# Side-chain swaps in a minibinder against ribosomal protein bL25

The surface this binder covered on Paenibacillus large ribosomal subunit protein bL25 was built mainly from a helix rich in lysines and aromatic residues, together with two strands and the short loop between them. It offered positive charge alongside nonpolar patches where side chains could settle.

Target sequence: MTSKRSSVQLEAEVRNEFTRASRRTIRENGGVPAVVYGAGIESIPVTVDLKEAAKLFYKGRSESFKLNIQGSESLPVLIKDVQQRAGKVVHVDFLHISMNKPVRVTIPVSYQGEAVGTKNGGTLQTQVTELEVEGLPGDLPSSIEADISALDVGDKLTVGDLQIPEKITLHAEDEEVLASVIVPRLVEDTEPQEETGEEDAEAGSDSAEEEPQE

Starting minibinder, 66 residues: DEDFREMMRDFMKKFNQLSEEEQREFIREFRRAIGGEDDEEEMIIILFFYLEDFPKRLARRRRRQQ

Backbone model:
């Protein structure tokens, strides 16, 4: 299995300071604090470059790569978790893997198509954006595809409706709802009040002309 | 470089699936959160992750207001 993907690498430097100030400095310098853990190794706190790591985040969490830790050998890893706040990546967990041992990862659900029900006045509601799966690292898909094209008003798509690879296990119940098409009338059946009164709070009779220029 | 172009294309695909009202809400929230980031590649990364959480935040807001 020596393909172009086996040459994908990410450089990492070992961290020696674990204070909030040091983590802030790392992020200000374009880095991301991270940790590497897994079977057969002690936890290794590291720093990686945000932009280089982001190229791996984008390709999904099922794709393994080599993490080159300074002064140490390269470790095959998966991205186990990405912590973000308002879009900014705060911390990353890397899981050291073995190709012959199953791993448990979270992968995104990709909703395919346009639900028929949205053309009929329904609103699509997606309840699940990611699913936890388990399988060998080489068997993990980059995403779970969920076709919503046939959903009409009142229909739902469940975990049991998914077409998943045979070699992986979903950690979700078959009856768990992924998406549904509903008519938004459940809670506003009797409240036809118009609320346009927020404008009358600014009508000052003593408005100064000079104020708007500043 | 090419990876960030693909990341931006993926963002635009998902963003265009939002309604016009949802798109305006996303831009309003994002503009407040980003605070003037100048780096194009870092902005694309933030957009990518920010959009992942947006459907959940929007659904919670609608439930509260409805």

Nothing here was measured in the lab: all structures and binding outcomes are computational predictions.

In the starting model, the binder's first helix lay against target K51, A54, K55 and Y58. Its third helix set I45 against the same target helix, F49 among target F57, V82, Q84, G87 and V89, and I46 and Y50 along target A86 to K88. Each step below tested one swap against the working design, meaning the best-ranked variant up to that point.

## Step 1: D38Y

With D38Y, the binder was predicted to hold the target far more firmly. The aspartate, in a binder loop, had made no lasting contact, whereas the tyrosine lay against target K88 and hydrogen-bonded to it. Binder D1 also picked up a salt bridge to target K55.

Lysine has a long hydrocarbon stem beneath its charged tip, and tyrosine probably suited it by offering reach, a flat ring and a hydrogen-bonding group together. D38Y went into the working design.

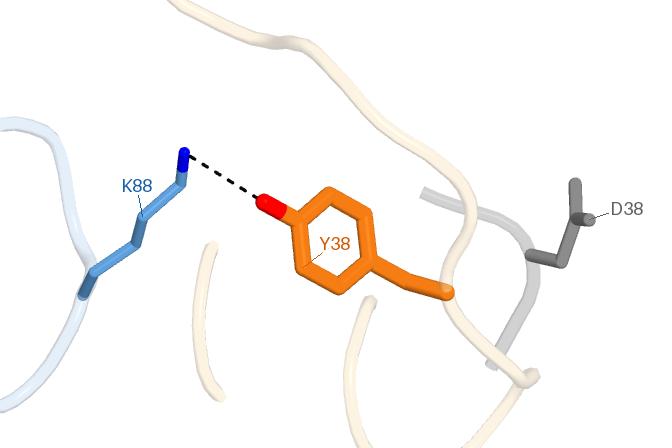
D38Y beside target K88, with the old side chain in gray, the new one in orange and the target in blue. These views use one predicted model apiece and draw its polar contacts as dashes; the text goes by what most predictions agree on, which may be fewer bonds.

## Step 2: F48W

Think of F48W as a predicted upgrade to binding. On the binder's third helix, phenylalanine had rested against target Y58, and tryptophan reached target F57 as well. The larger ring system likely covered this aromatic patch more fully while keeping the position largely nonpolar. F48W was carried forward.

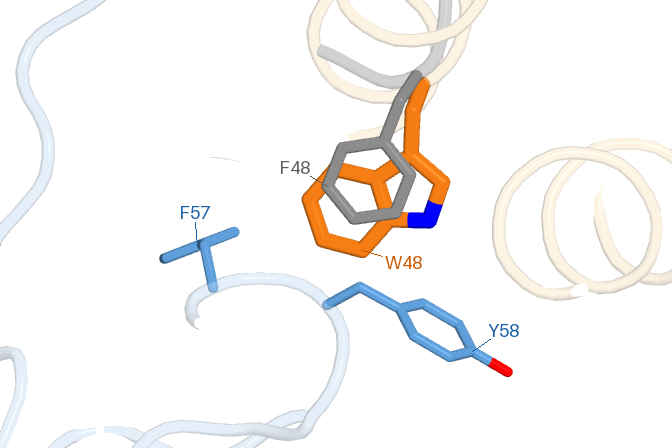
F48W with target F57 and Y58.

## Step 3: I46F

The I46F variant was predicted to bind less tightly than the working design. Isoleucine at this third-helix position had fitted against target G87 and K88, but phenylalanine kept only K88. Binder D3 also lost a salt bridge to target K59, and binder D10 came away from target Y58.

Glycine lets a partner approach the backbone closely, and a compact branched side chain may have matched that spot better than a rigid ring. I46 stayed.

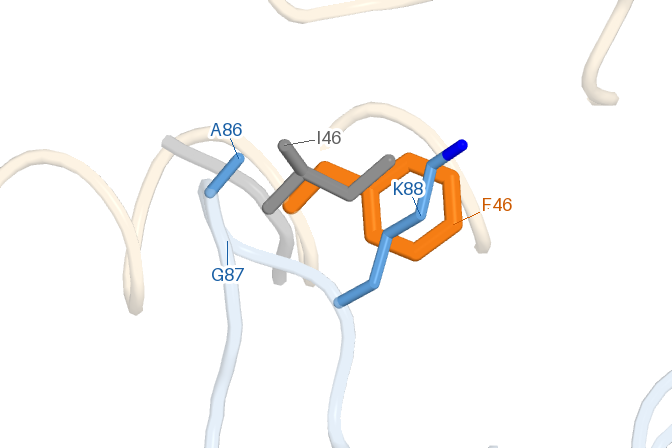
I46F with target A86, G87 and K88.

## Step 4: D53N

With D53N, the modelled binder held the target less firmly. Both side chains only grazed target Q84 from the third helix, though binder E42 lost its contact with target K51 some way off. The swap removed a negative charge with little change in shape, so electrostatics may have mattered, but the local contacts did not explain the drop. D53 was retained.

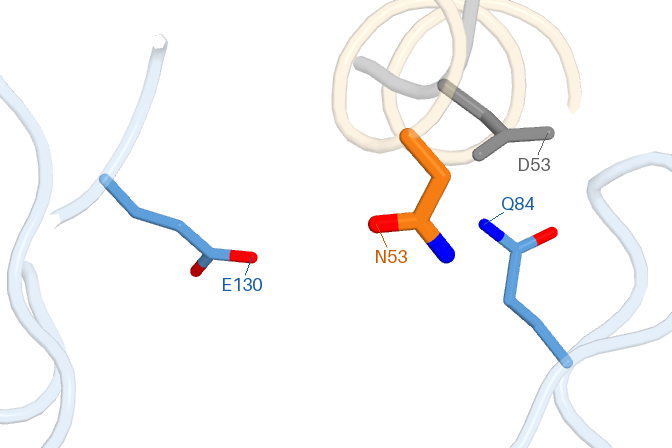
D53N with target Q84 and E130.

## Step 5: E42Y

E42Y is best read as neutral for predicted binding. The third-helix glutamate had leaned on target K51, while tyrosine leaned on target L50 instead, and binder D10 lost touch with target Y58. The new nonpolar contact plausibly just paid for what was given up. The working design kept E42.

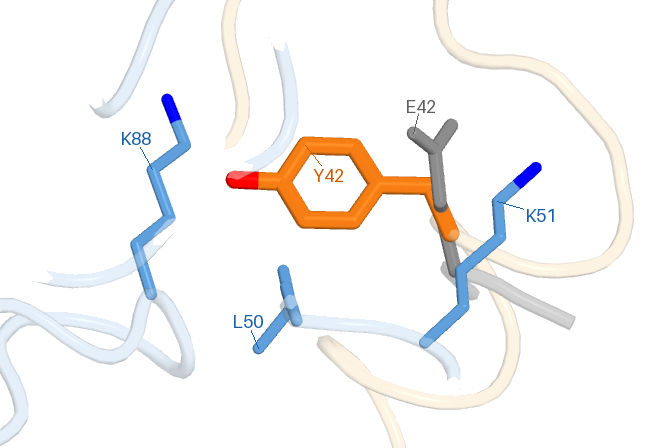
E42Y with target L50, K51 and K88.

## Step 6: K13L

The K13L variant was computed to bind about as tightly as the working design. Neither lysine nor leucine at this first-helix position engaged the target consistently, so the added hydrophobic surface presumably had nothing to cover. The swap was not kept.

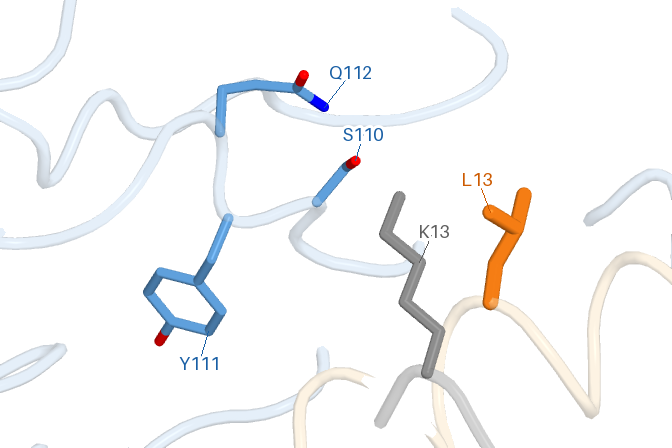
K13L with target S110, Y111 and Q112.

## Step 7: P55M

With P55M, the predicted hold on the target became firmer. Proline had sat against target T129, and methionine hardly reached it, but the binder shifted as a whole. Binder A59 came to rest on target Q127, and binder R62 hydrogen-bonded to target T126, including its backbone. Binder E52 was no longer near the like-charged target E130, although a backbone hydrogen bond between binder F49 and target Q84 was lost.

Proline lacks the backbone NH that a helix uses for hydrogen bonding, and it often causes a kink. Removing it probably let the end of the third helix lie better along the target. P55M joined the working design.

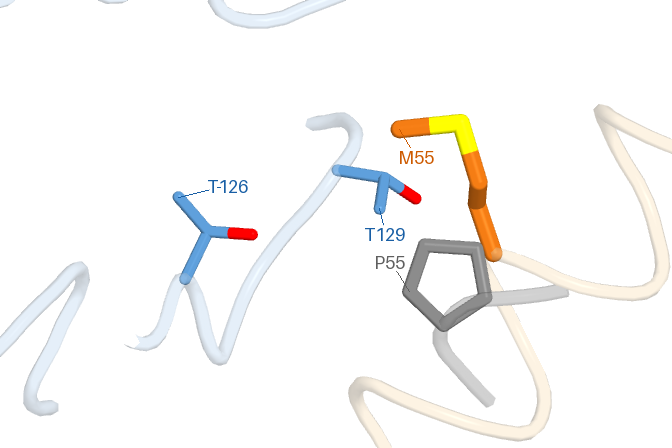
P55M with target T126 and T129.

## Step 8: Y50F

Think of Y50F as a neutral swap in the predictions. Both rings lay against target A86 and G87 from the binder's third helix. Since they differ only by a hydroxyl, the ring appeared to be the useful part against this loop. Y50 stayed.

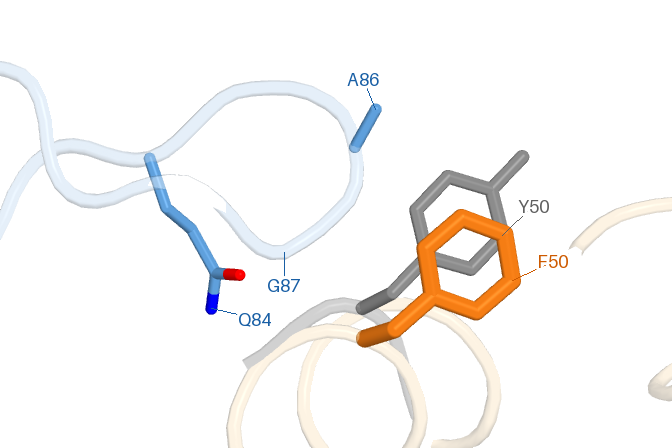
Y50F with target Q84, A86 and G87.

## Step 9: A59G

The A59G variant roughly matched the working design in predicted affinity. Alanine on the third helix had rested on target Q127, whereas glycine only brushed target T126 and Q127. The binder also shifted, bringing its K56 against target E130, which may have offset the missing methyl group. A59 was retained.

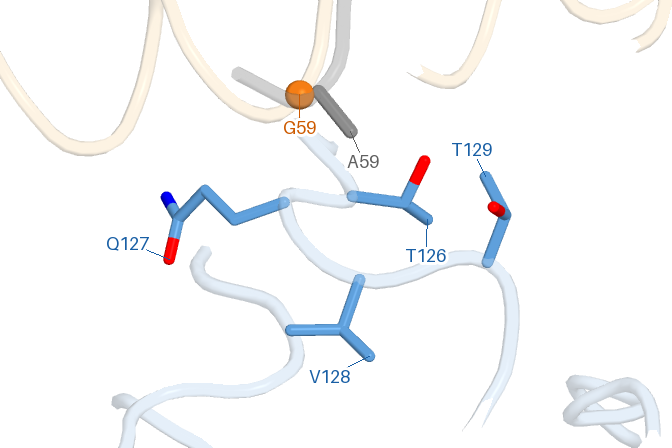
A59G with target T126, Q127, V128 and T129.

## Step 10: F4R

With F4R, the binder was expected to hold the target less firmly. The first-helix phenylalanine had lain across target K51 and K55, and arginine found no stable partner. The salt bridge from binder D1 to target K55 disappeared too.

The likely cost was twofold: the lysine stems lost their nonpolar cover, and a positive charge arrived beside an already positive patch. F4 stayed.

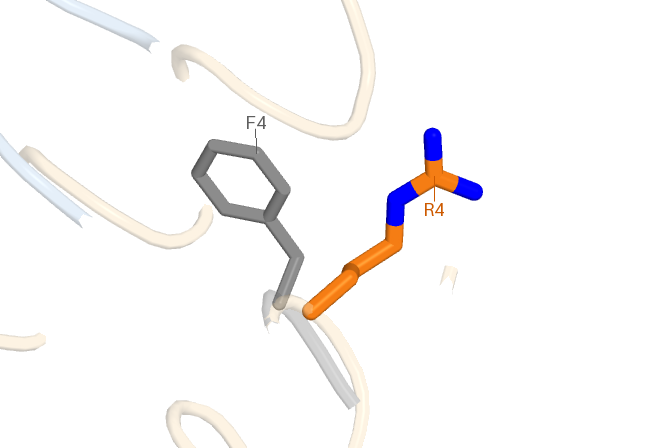
F4R, with the old binder laid onto the new pose and no target residue close enough to draw.

## Step 11: R62V

R62V counted as neutral for computed binding. Late in the third helix, arginine had touched target Q125 and hydrogen-bonded to target T126. Valine gave up those bonds but nestled against target Q125 and Q127, while binder F49 regained its backbone hydrogen bond with target Q84. The gains and losses seemed to balance, and the swap was not adopted.

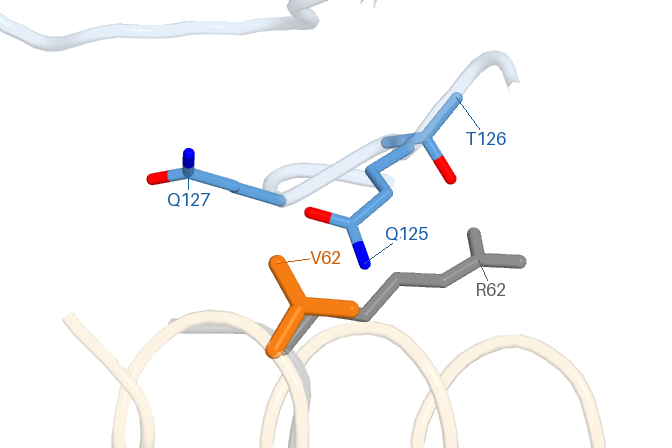
R62V with target Q125, T126 and Q127.

## Step 12: R62T

The R62T variant was predicted to bind about as tightly as the working design. Threonine, branched like valine, also traded the bonds to target T126 for a seat against target Q125 and Q127. Neighbouring binder R63 lost its hydrogen bond to the backbone of target Q127 and formed a salt bridge with target E176.

Together, the two swaps suggested that arginine's hydrogen bonds here were replaceable. With no gain from either, R62 remained.

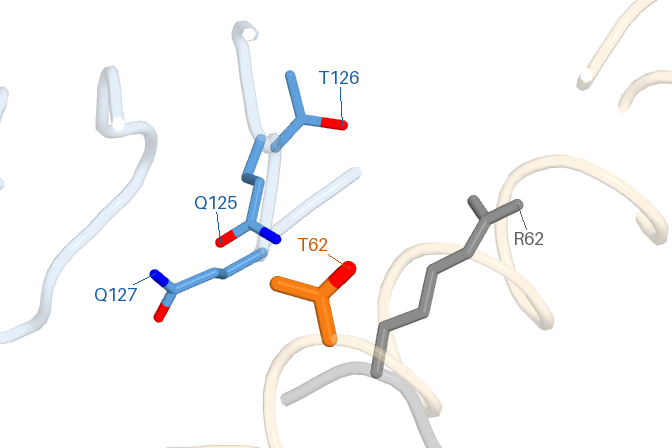
R62T with target Q125, T126 and Q127.

## Step 13: F15H

With F15H, the modelled binder held the target about as firmly as before. Neither ring at this first-helix position made a persistent contact with the target, which probably explains why the extra polarity mattered so little. F15 was kept.

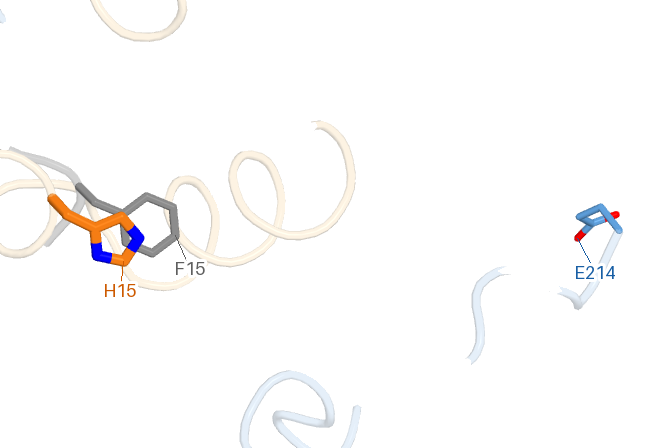
F15H with target E214.

## Step 14: E41Q

Think of E41Q as neutral for predicted binding. The third-helix glutamate had both lain against target K51 and formed a salt bridge with it, and glutamine kept only the packing. The charge may have been dispensable because exposed salt bridges often contribute little, or because binder D39 could also pair with that lysine. E41 stayed.

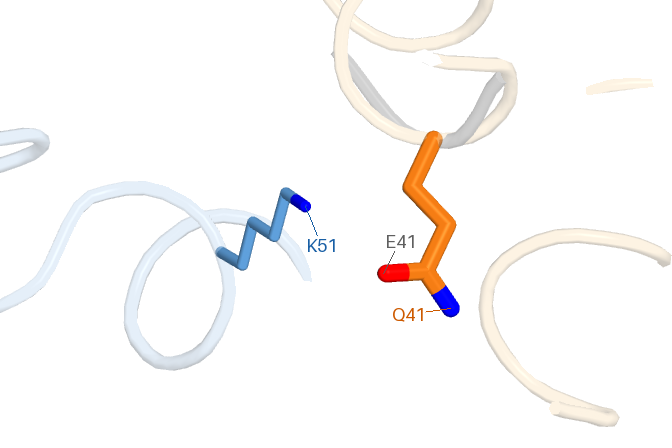
E41Q with target K51, the old binder laid onto the new pose.

## Step 15: D3E

The D3E variant came out about level with the working design in computed affinity. Both acids rested against target K55 from the binder's first helix. The extra methylene preserved the charge and reached no new partner, so it apparently had little to add. D3 was retained.

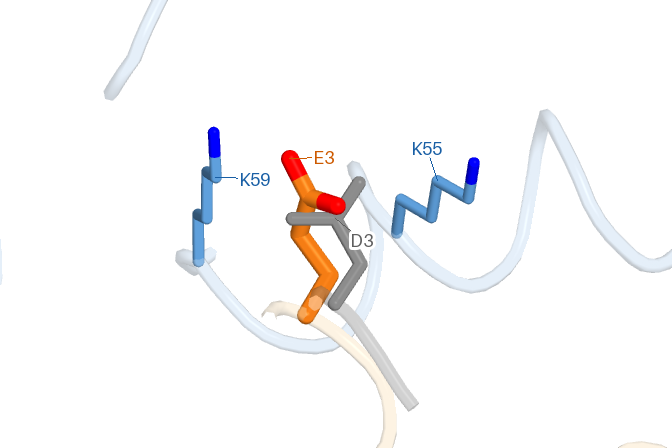
D3E with target K55 and K59.

## Step 16: M55L

With M55L, the predicted hold on the target was essentially unchanged. Leucine, like methionine, only skimmed target T129, while a backbone hydrogen bond returned between binder F49 and target Q84. Both residues sit comfortably in helices, which supported the idea that the earlier gain at this third-helix position came from removing proline. M55 stayed.

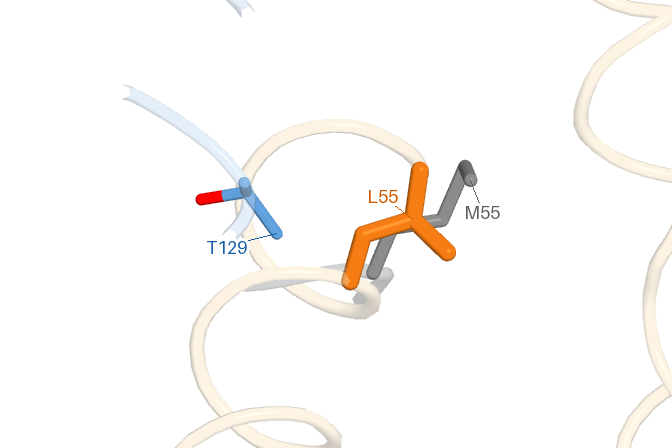
M55L with target T129.

## The design with D38Y, F48W and P55M

The best design overall carried D38Y, F48W and P55M. It ranked far above the start in predicted binding, and its interface was modelled with confidence.

Final sequence: DEDFREMMRDFMKKFNQLSEEEQREFIREFRRAIGGEYDEEEMIIILWFYLEDFMKRLARRRRRQQ

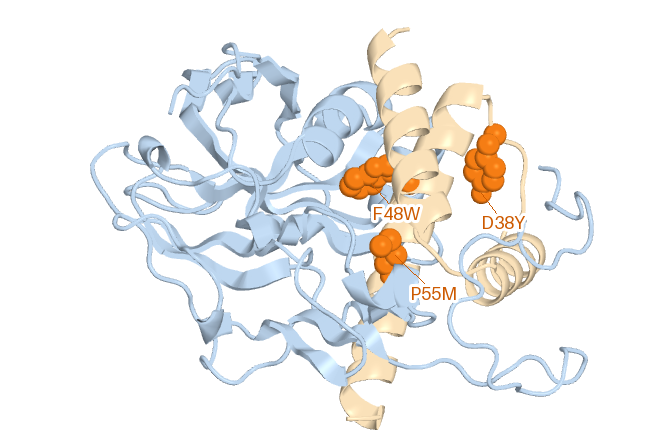
The whole final complex, with the target in pale blue, the binder in pale orange and the side chains that differ from the start as orange spheres.

## What this target wants from a binder

The predictions favored aromatic rings against the target's lysines: binder Y38 on target K88, and binder F4 across target K51 and K55. They also preferred tryptophan at binder position 48, facing target Y58, although its contact with target F57 was absent from the final model. Along target A86 to K88, a branched aliphatic side chain suited binder position 46, and either tyrosine or phenylalanine served at position 50. Binder I45 and F49 sat at the nonpolar centre of the interface, but neither was varied, so their importance is inferred from contacts alone.

Farther along the third helix, the models favored a helix-friendly residue such as methionine or leucine at binder position 55, apparently so that the helix end could meet target Q125 to Q127. Binder positions 59 and 62 tolerated smaller side chains, and the acids at binder positions 3, 41 and 42 each accepted the one replacement tried.

The choices to avoid in the binder, going by these predictions, were arginine at position 4, phenylalanine at 46, asparagine in place of aspartate at 53, and proline at 55.